Target: DUF357 domain-containing protein (the chain shown may be one domain of it): MNQRERIEKDLTMFEERLEKIDLSRASKIVFIAVAMAKQYHSDAKYYLEKKDYFTAFGCINYAHGLLDAHLKIKNKKEKKKKG
Starting nanobody, numbered sequentially from its first residue: EVQLVESGGGLVQAGDSLRLSCTASGRSLIIYDVAWFRQAPGKEREFVSVIDQLAGTTDYADSVRGRFSISADSAKNTVYLQMNSLKPEDTAVYYCAVGLNVHPYFLHRLSEYQHWGQGTQVTVSS

Nothing below has been tested in a laboratory: the structures are computed, and every effect is called from a structure prediction model's own assessment of the interface.

### Candidate 1: I31L

The first replacement, I31L, is predicted to be tolerated, with binding essentially unchanged, so the parent stays as it is. Ile31 lies in the binder's first CDR loop, where it packs against the target's Leu18 and Glu19 while its backbone hydrogen-bonds to Lys38. Leu31 keeps Leu18 and the backbone bond but exchanges Glu19 for Leu23. Nearby, the binder's Leu54 gains Val34, and Arg27 no longer packs on Glu19. The two side chains are similar in size and equally hydrophobic, which probably explains the small effect.

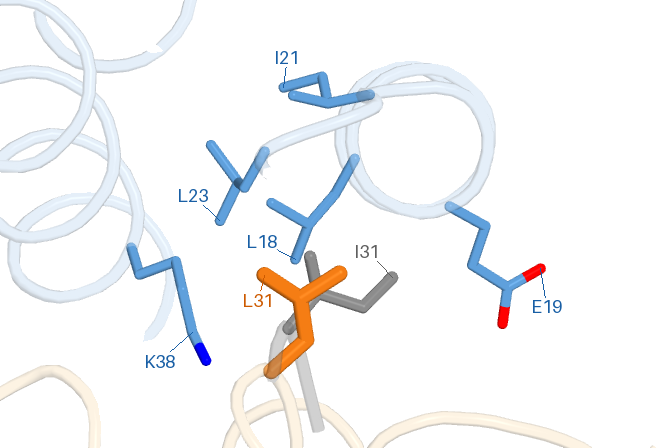
Close-up of I31L, with the old side chain in gray, the new one in orange and the target's Leu18, Glu19, Ile21, Leu23 and Lys38 in blue. In every panel, a dashed line is a polar contact in that particular model; the discussion ignores those that don't recur across predictions.

### Candidate 2: R27K/V102I

This candidate joins R27K in the first CDR with V102I in the third, and the predicted effect is neutral; the parent is kept. In the parent, Arg27 packs on the target's Glu19 and its side chain hydrogen-bonds to that residue's backbone. Lys27 has only slight contact with Glu19. Val102 lightly meets Lys45, and Ile102 adds an equally light contact with Ser42. The contacts do not show why the loss at position 27 costs nothing, and the pair cannot be separated.

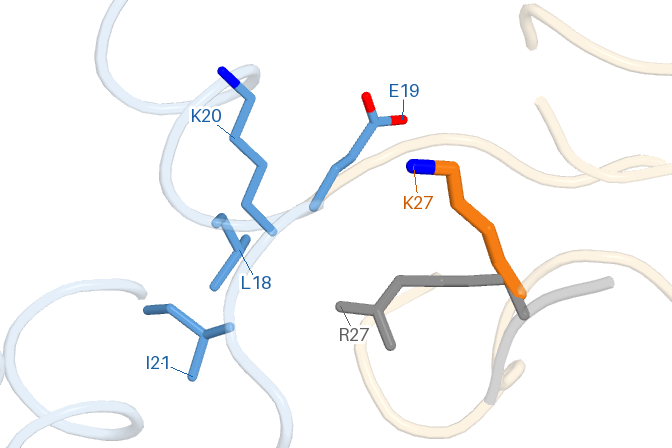
Close-up of R27K with the target's Leu18, Glu19, Lys20 and Ile21.

### Candidate 3: F106R

F106R, in the third CDR, comes out behind in the prediction, and the parent is retained. Phe106 packs against the target's Tyr46 and Glu49. With Arg106 the model offers no dependable placement, so its new contacts cannot be read. A plausible reason for the loss is that arginine lacks the aromatic ring that phenylalanine sets against Tyr46.

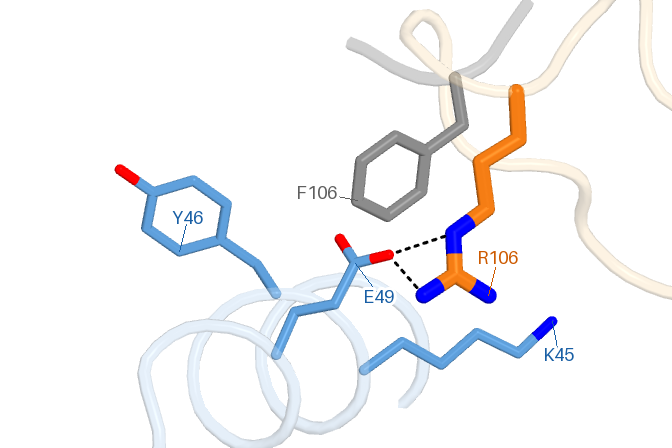
Close-up of F106R with the target's Lys45, Tyr46 and Glu49.

### Candidate 4: L100F

L100F, also in the third CDR, is predicted to boost binding by a large margin, and it becomes the new parent. Leu100 packs on the target's Glu15, Leu18 and Glu19. Phe100 keeps Glu15 and Leu18, reaches Phe14 and His41, and adds a backbone hydrogen bond to Lys45. Other contacts shift: the binder's Arg27 now forms a salt bridge with Glu19 instead of bonding to its backbone, Ile30 leaves Phe31, and Ile31 loses its backbone bond to Lys38. The larger, aromatic side chain likely covers more of this mostly hydrophobic patch.

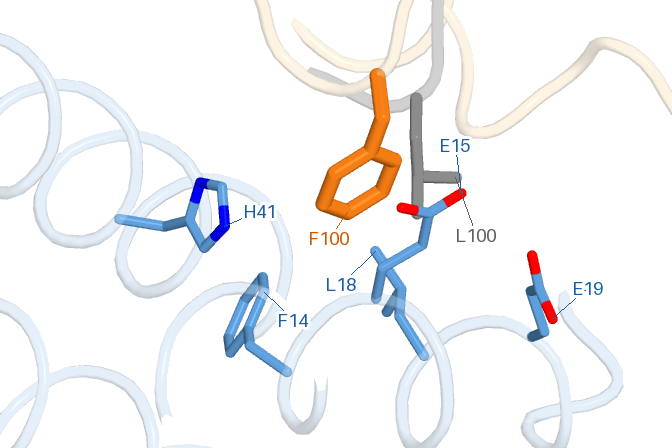
Close-up of L100F with the target's Phe14, Glu15, Leu18, Glu19 and His41.

### Candidate 5: H103T

The replacement H103T is expected to give a weaker binder than the new parent, which therefore stands. His103, in the third CDR, packs on the target's Ser42 and Tyr46; Thr103 has only a backbone hydrogen bond to Ser42. Elsewhere the picture is mixed. The binder's Ile31 and Asp33 both gain bonds to Lys38, but Arg27 loses its salt bridge with Glu19, and Phe100 gives up Phe14 and His41 for Glu19. Threonine's smaller size may leave this spot poorly filled.

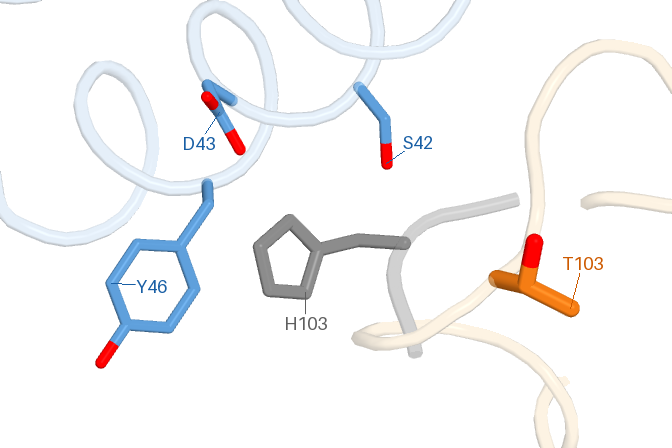
Close-up of H103T with the target's Ser42, Asp43 and Tyr46.

### Candidate 6: F100Y

F100Y is predicted to be severely damaging, and the parent does not change. Phe100 packs among the target's Phe14, Glu15, Leu18 and His41, with its backbone bonded to Lys45. For Tyr100 the model settles on no reliable arrangement, so nothing can be said about replacement contacts. Tyrosine is phenylalanine plus a hydroxyl, which suggests that an added polar group is poorly accommodated here.

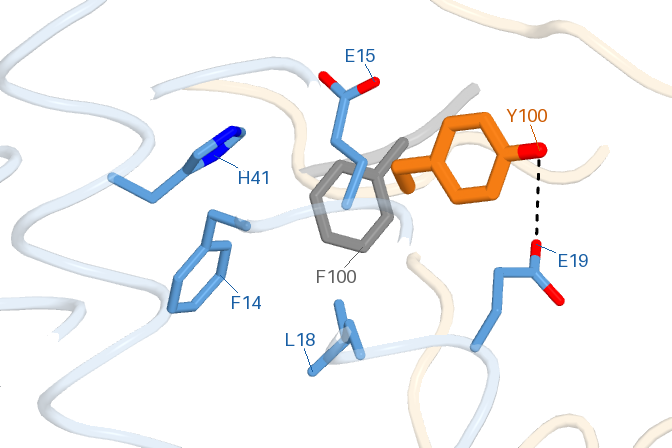
Close-up of F100Y with the target's Phe14, Glu15, Leu18, Glu19 and His41.

### Candidate 7: L54M/F100R

Two replacements are made together, L54M in the second CDR and F100R in the third, and the candidate falls far behind the parent in the prediction. It is not carried forward. Leu54 packs on the target's Leu23, Phe31 and Lys38; Met54 keeps these and adds Val34 and Ala35. Arg100, by contrast, drops all of Phe100's contacts for one salt bridge with Glu19. The binder's Asp52 also loses its salt bridge with Lys38, while Ile30, Ile31 and Glu112 gain contacts. The exchange of a hydrophobic ring for a charge is the likelier cost, though the pair leaves this unproven.

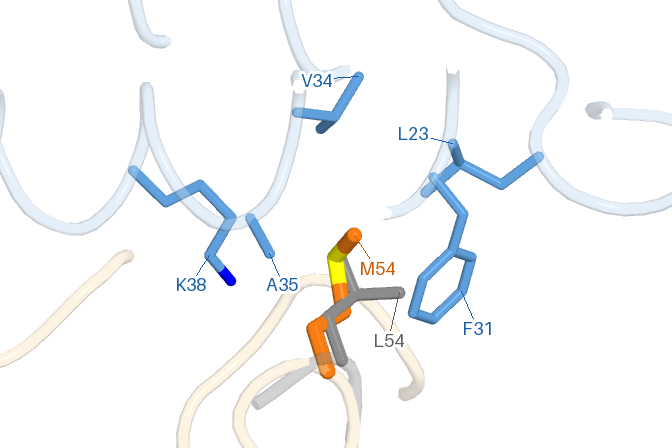
Close-up of L54M with the target's Leu23, Phe31, Val34, Ala35 and Lys38.

### Candidate 8: N101Y/H103G

With N101Y and H103G, both in the third CDR, predicted binding is diminished, and the parent remains. Asn101 hydrogen-bonds to the target's His41 and to the backbone of Lys38, packs on Lys38, and makes a backbone bond to Lys45. Tyr101 instead packs on Lys38, Gln39 and Ser42, with no hydrogen bond. Gly103 has only faint contact with Ser42, where His103 packed on both Ser42 and Tyr46. Lost polar bonds and lost bulk could each contribute; the pair does not say which matters more.

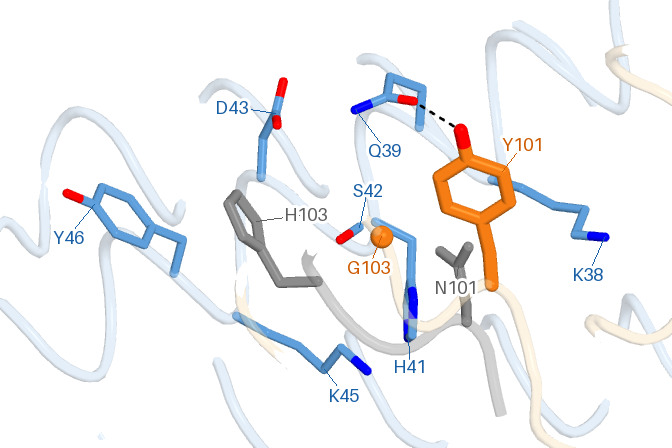
Close-up of N101Y and H103G with the target's Lys38, Gln39, His41, Ser42, Asp43, Lys45 and Tyr46.

### Candidate 9: F106L

F106L returns to position 106, and the predicted effect is strongly negative, leaving the parent in place. Phe106 packs on the target's Tyr46 and Glu49, whereas Leu106 makes only marginal contact with Glu49 and none with Tyr46. Leucine is hydrophobic but smaller and not aromatic, so hydrophobicity alone does not seem to be enough here.

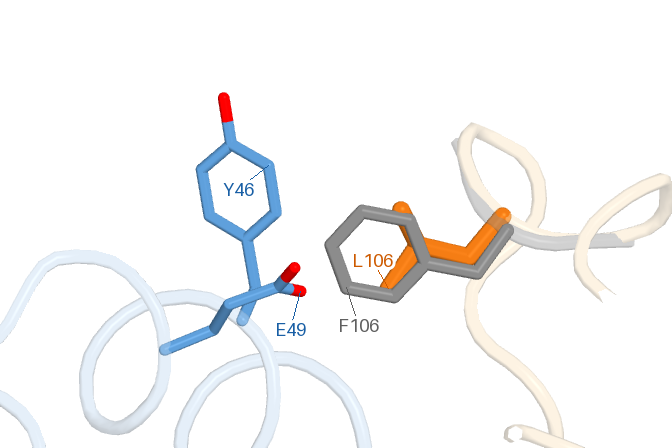
Close-up of F106L with the target's Tyr46 and Glu49.

### Candidate 10: R109Q

R109Q, towards the end of the third CDR, is predicted to be damaging, and the parent is kept. Arg109 forms a salt bridge with the target's Glu49. Gln109 has no lasting contact with the target, and the binder's Phe106 also stops packing on Tyr46. The likely reason is charge: neutral glutamine cannot form a salt bridge with Glu49.

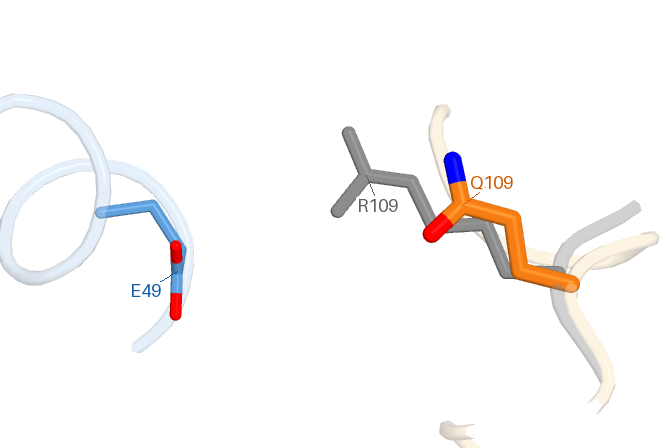
Close-up of R109Q with the target's Glu49.

### Candidate 11: N101E/R109Y

Combining N101E with R109Y gives a candidate expected to be a far weaker binder, so the parent stands. The parent's Asn101 bonds to the target's Lys38, His41 and Lys45, and its Arg109 pairs with Glu49. The model places neither Glu101 nor Tyr109 with any confidence, so the cause cannot be read from contacts. Tyrosine does, however, lack the positive charge that arginine offers Glu49.

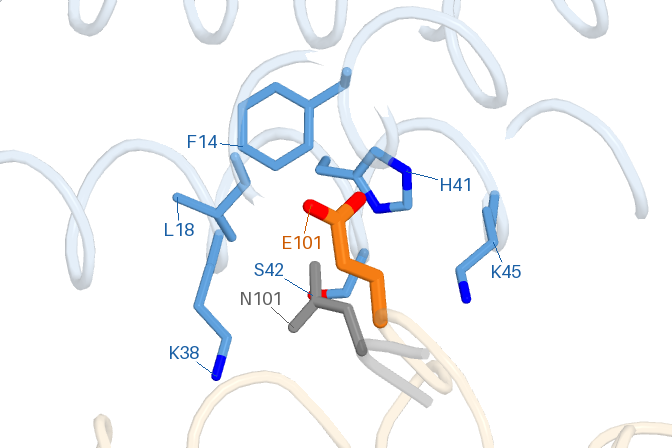
Close-up of N101E, laid onto the earlier design's pose, with the target's Phe14, Leu18, Lys38, His41, Ser42 and Lys45.

### Candidate 12: N101L/Y105W

N101L is paired with Y105W, again within the third CDR, and the candidate lands far behind the parent, which is unchanged. Tyr105 packs on the target's Tyr46, close to the polar network that Asn101 makes with Lys38, His41 and Lys45. Neither new side chain has a trustworthy position. Leucine's side chain cannot hydrogen-bond, which may be part of the loss, but the effect of Trp105 remains unseparated.

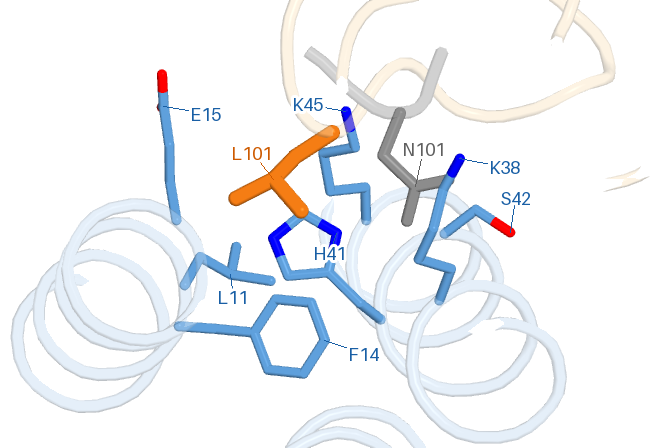
Close-up of N101L, laid onto the earlier design's pose, with the target's Leu11, Phe14, Glu15, Lys38, His41, Ser42 and Lys45.

### Candidate 13: N101M/R109A

The replacements N101M and R109A together are predicted to be highly damaging; the parent carries on. The sites are again those of Asn101, with its bonds to the target's Lys38, His41 and Lys45, and Arg109, with its salt bridge to Glu49. The model gives no firm position for Met101 or Ala109. Alanine removes the charge facing Glu49, a probable contributor, but the share due to each replacement is unknown.

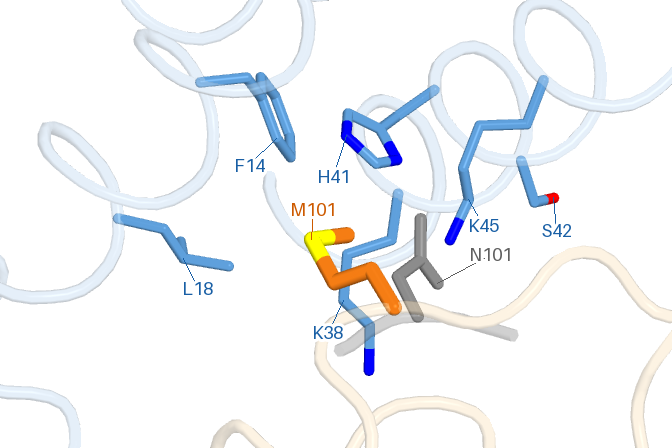
Close-up of N101M, laid onto the earlier design's pose, with the target's Phe14, Leu18, Lys38, His41, Ser42 and Lys45.

### Candidate 14: N101W/V102Q

N101W and V102Q, neighbours in the third CDR, make for a weaker predicted binder, and the parent is not replaced. Trp101 packs on the target's Ser42 and Lys45 but has none of Asn101's hydrogen bonds. Gln102 merely grazes Ser42, as Val102 did Lys45. The binder's Asp33 gains a salt bridge with Lys38, while Arg27 loses its own with Glu19 and Phe100 moves off Phe14. The missing polar bonds of Asn101 may account for the result, though V102Q is not tested apart.

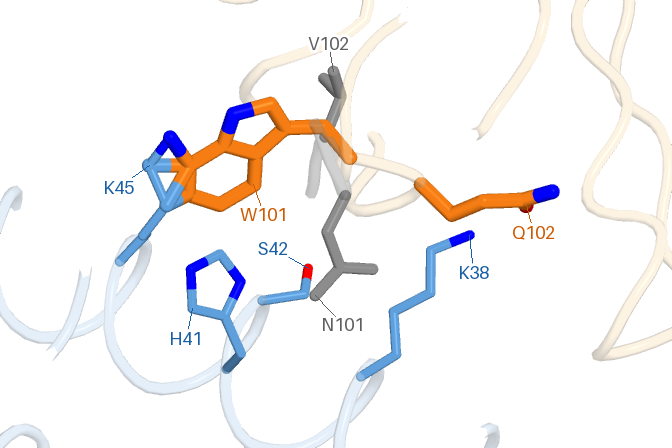
Close-up of N101W and V102Q with the target's Lys38, His41, Ser42 and Lys45.

### Candidate 15: I31T/V102S

I31T in the first CDR and V102S in the third are predicted to be tolerated as a pair, with no real change, and the parent is held. Ile31 packs on the target's Leu18 and Glu19. Thr31 still packs on Leu18, hydrogen-bonds to its backbone, and adds a backbone bond to Lys38. Ser102 gains a hydrogen bond to Ser42. Against this, the binder's Leu54 leaves Leu23 and Lys38 for Ala35, and Phe100 leaves Phe14. New polar bonds may offset the lost hydrophobic contact.

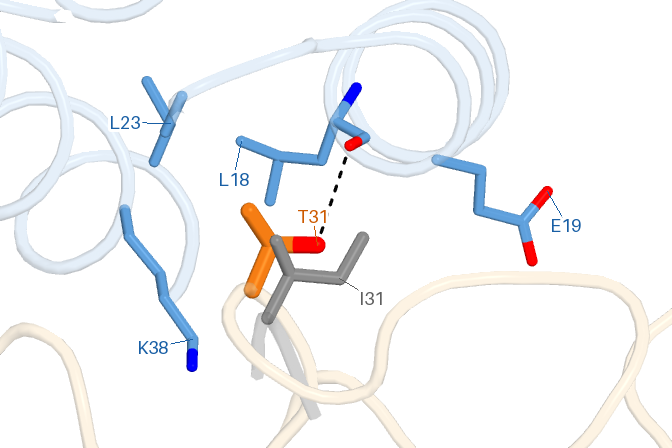
Close-up of I31T with the target's Leu18, Glu19, Leu23 and Lys38.

### Candidate 16: L54I/H103L

L54I in the second CDR and H103L in the third come out clearly ahead in the prediction, and the pair becomes the new parent. Ile54 keeps the target's Leu23 and Lys38 and exchanges Phe31 for Val34 and Ala35. Leu103 gives up His103's packing on Ser42 and Tyr46 for a backbone bond to Ser42. The binder's Ile30 now packs on Phe31 and Asp33 pairs with Lys38, although Phe100 trades Phe14 and His41 for Glu19. The contacts do not fully explain the gain, and neither replacement can claim it alone.

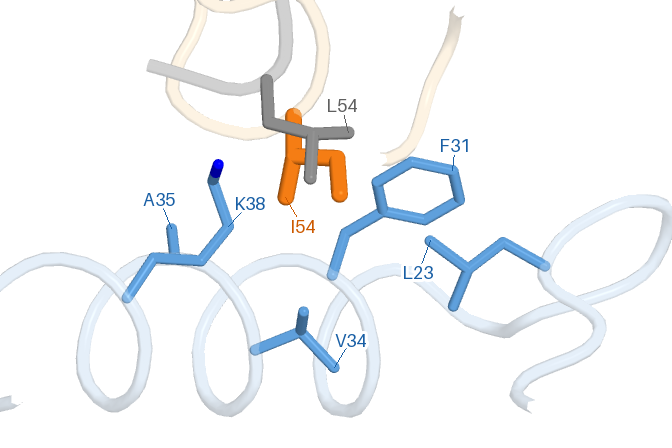
Close-up of L54I with the target's Leu23, Phe31, Val34, Ala35 and Lys38.

### Candidate 17: P104M

P104M, in the third CDR, leaves predicted binding about level with the parent, which is kept. Pro104 has only light contact with the target's Gln39 and Ser42, and Met104 has no steady contact at all. Around it, the binder's Asn101 gains a bond to Ser42, while Asp33 loses its salt bridge with Lys38 and Ile54 drops Leu23 and Lys38. A side chain that contributes so little can probably be changed at little cost.

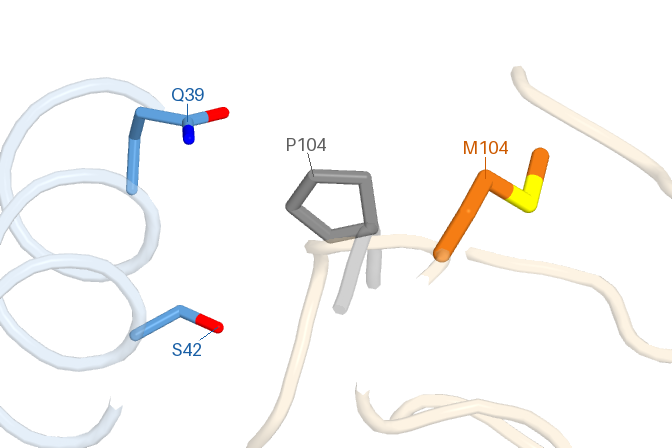
Close-up of P104M with the target's Gln39 and Ser42.

### The final design

The best design overall is candidate 16, which carries L100F, L54I and H103L. It is predicted to bind far more strongly than the starting nanobody, through an interface modelled with moderate confidence.

Final nanobody: EVQLVESGGGLVQAGDSLRLSCTASGRSLIIYDVAWFRQAPGKEREFVSVIDQIAGTTDYADSVRGRFSISADSAKNTVYLQMNSLKPEDTAVYYCAVGFNVLPYFLHRLSEYQHWGQGTQVTVSS

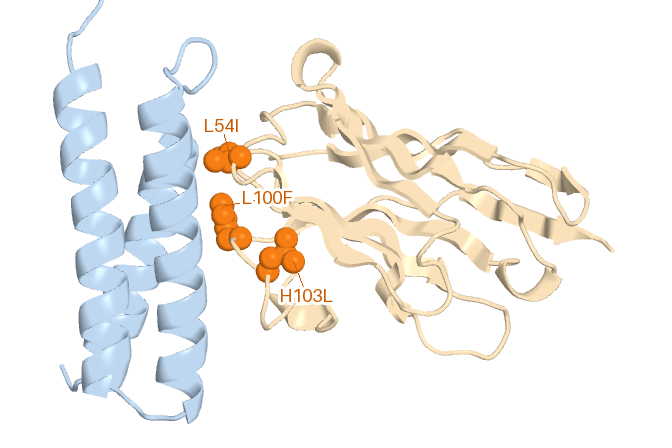
The whole final complex, with the target in pale blue, the binder in pale orange and the side chains that differ from the start as orange spheres.

### What this target wants from a binder

The predictions favor a third CDR that carries most of the interface. Position 100 calls for phenylalanine against the target's Glu15 and Leu18: leucine is much weaker, tyrosine fails badly, and arginine fails in a pair. Position 106 also wants phenylalanine, next to Tyr46, since neither arginine nor leucine serves. Position 109 needs a positive charge for Glu49; glutamine alone is worse, and tyrosine and alanine sit in losing pairs.

Asparagine is best kept at 101, where it bonds with Lys38, His41 and Lys45. Tyrosine, glutamate, leucine, methionine and tryptophan all fall behind there, but always alongside a second replacement, so the evidence is strong only in its consistency. At 103, threonine is worse and glycine belongs to a losing pair, while leucine belongs to a winning one. Position 54 suits an aliphatic side chain facing Leu23, Val34 and Ala35, with isoleucine's own benefit still unproven.

Positions 31 and 104 look forgiving, as does 27 in the one pair that changes it. Acidic Asp52 and Glu112 appear well matched to Lys38 and Lys45, although neither is ever replaced. Above all, the predictions advise against putting polar or charged groups at 100, losing the ring at 106, or removing the charge at 109.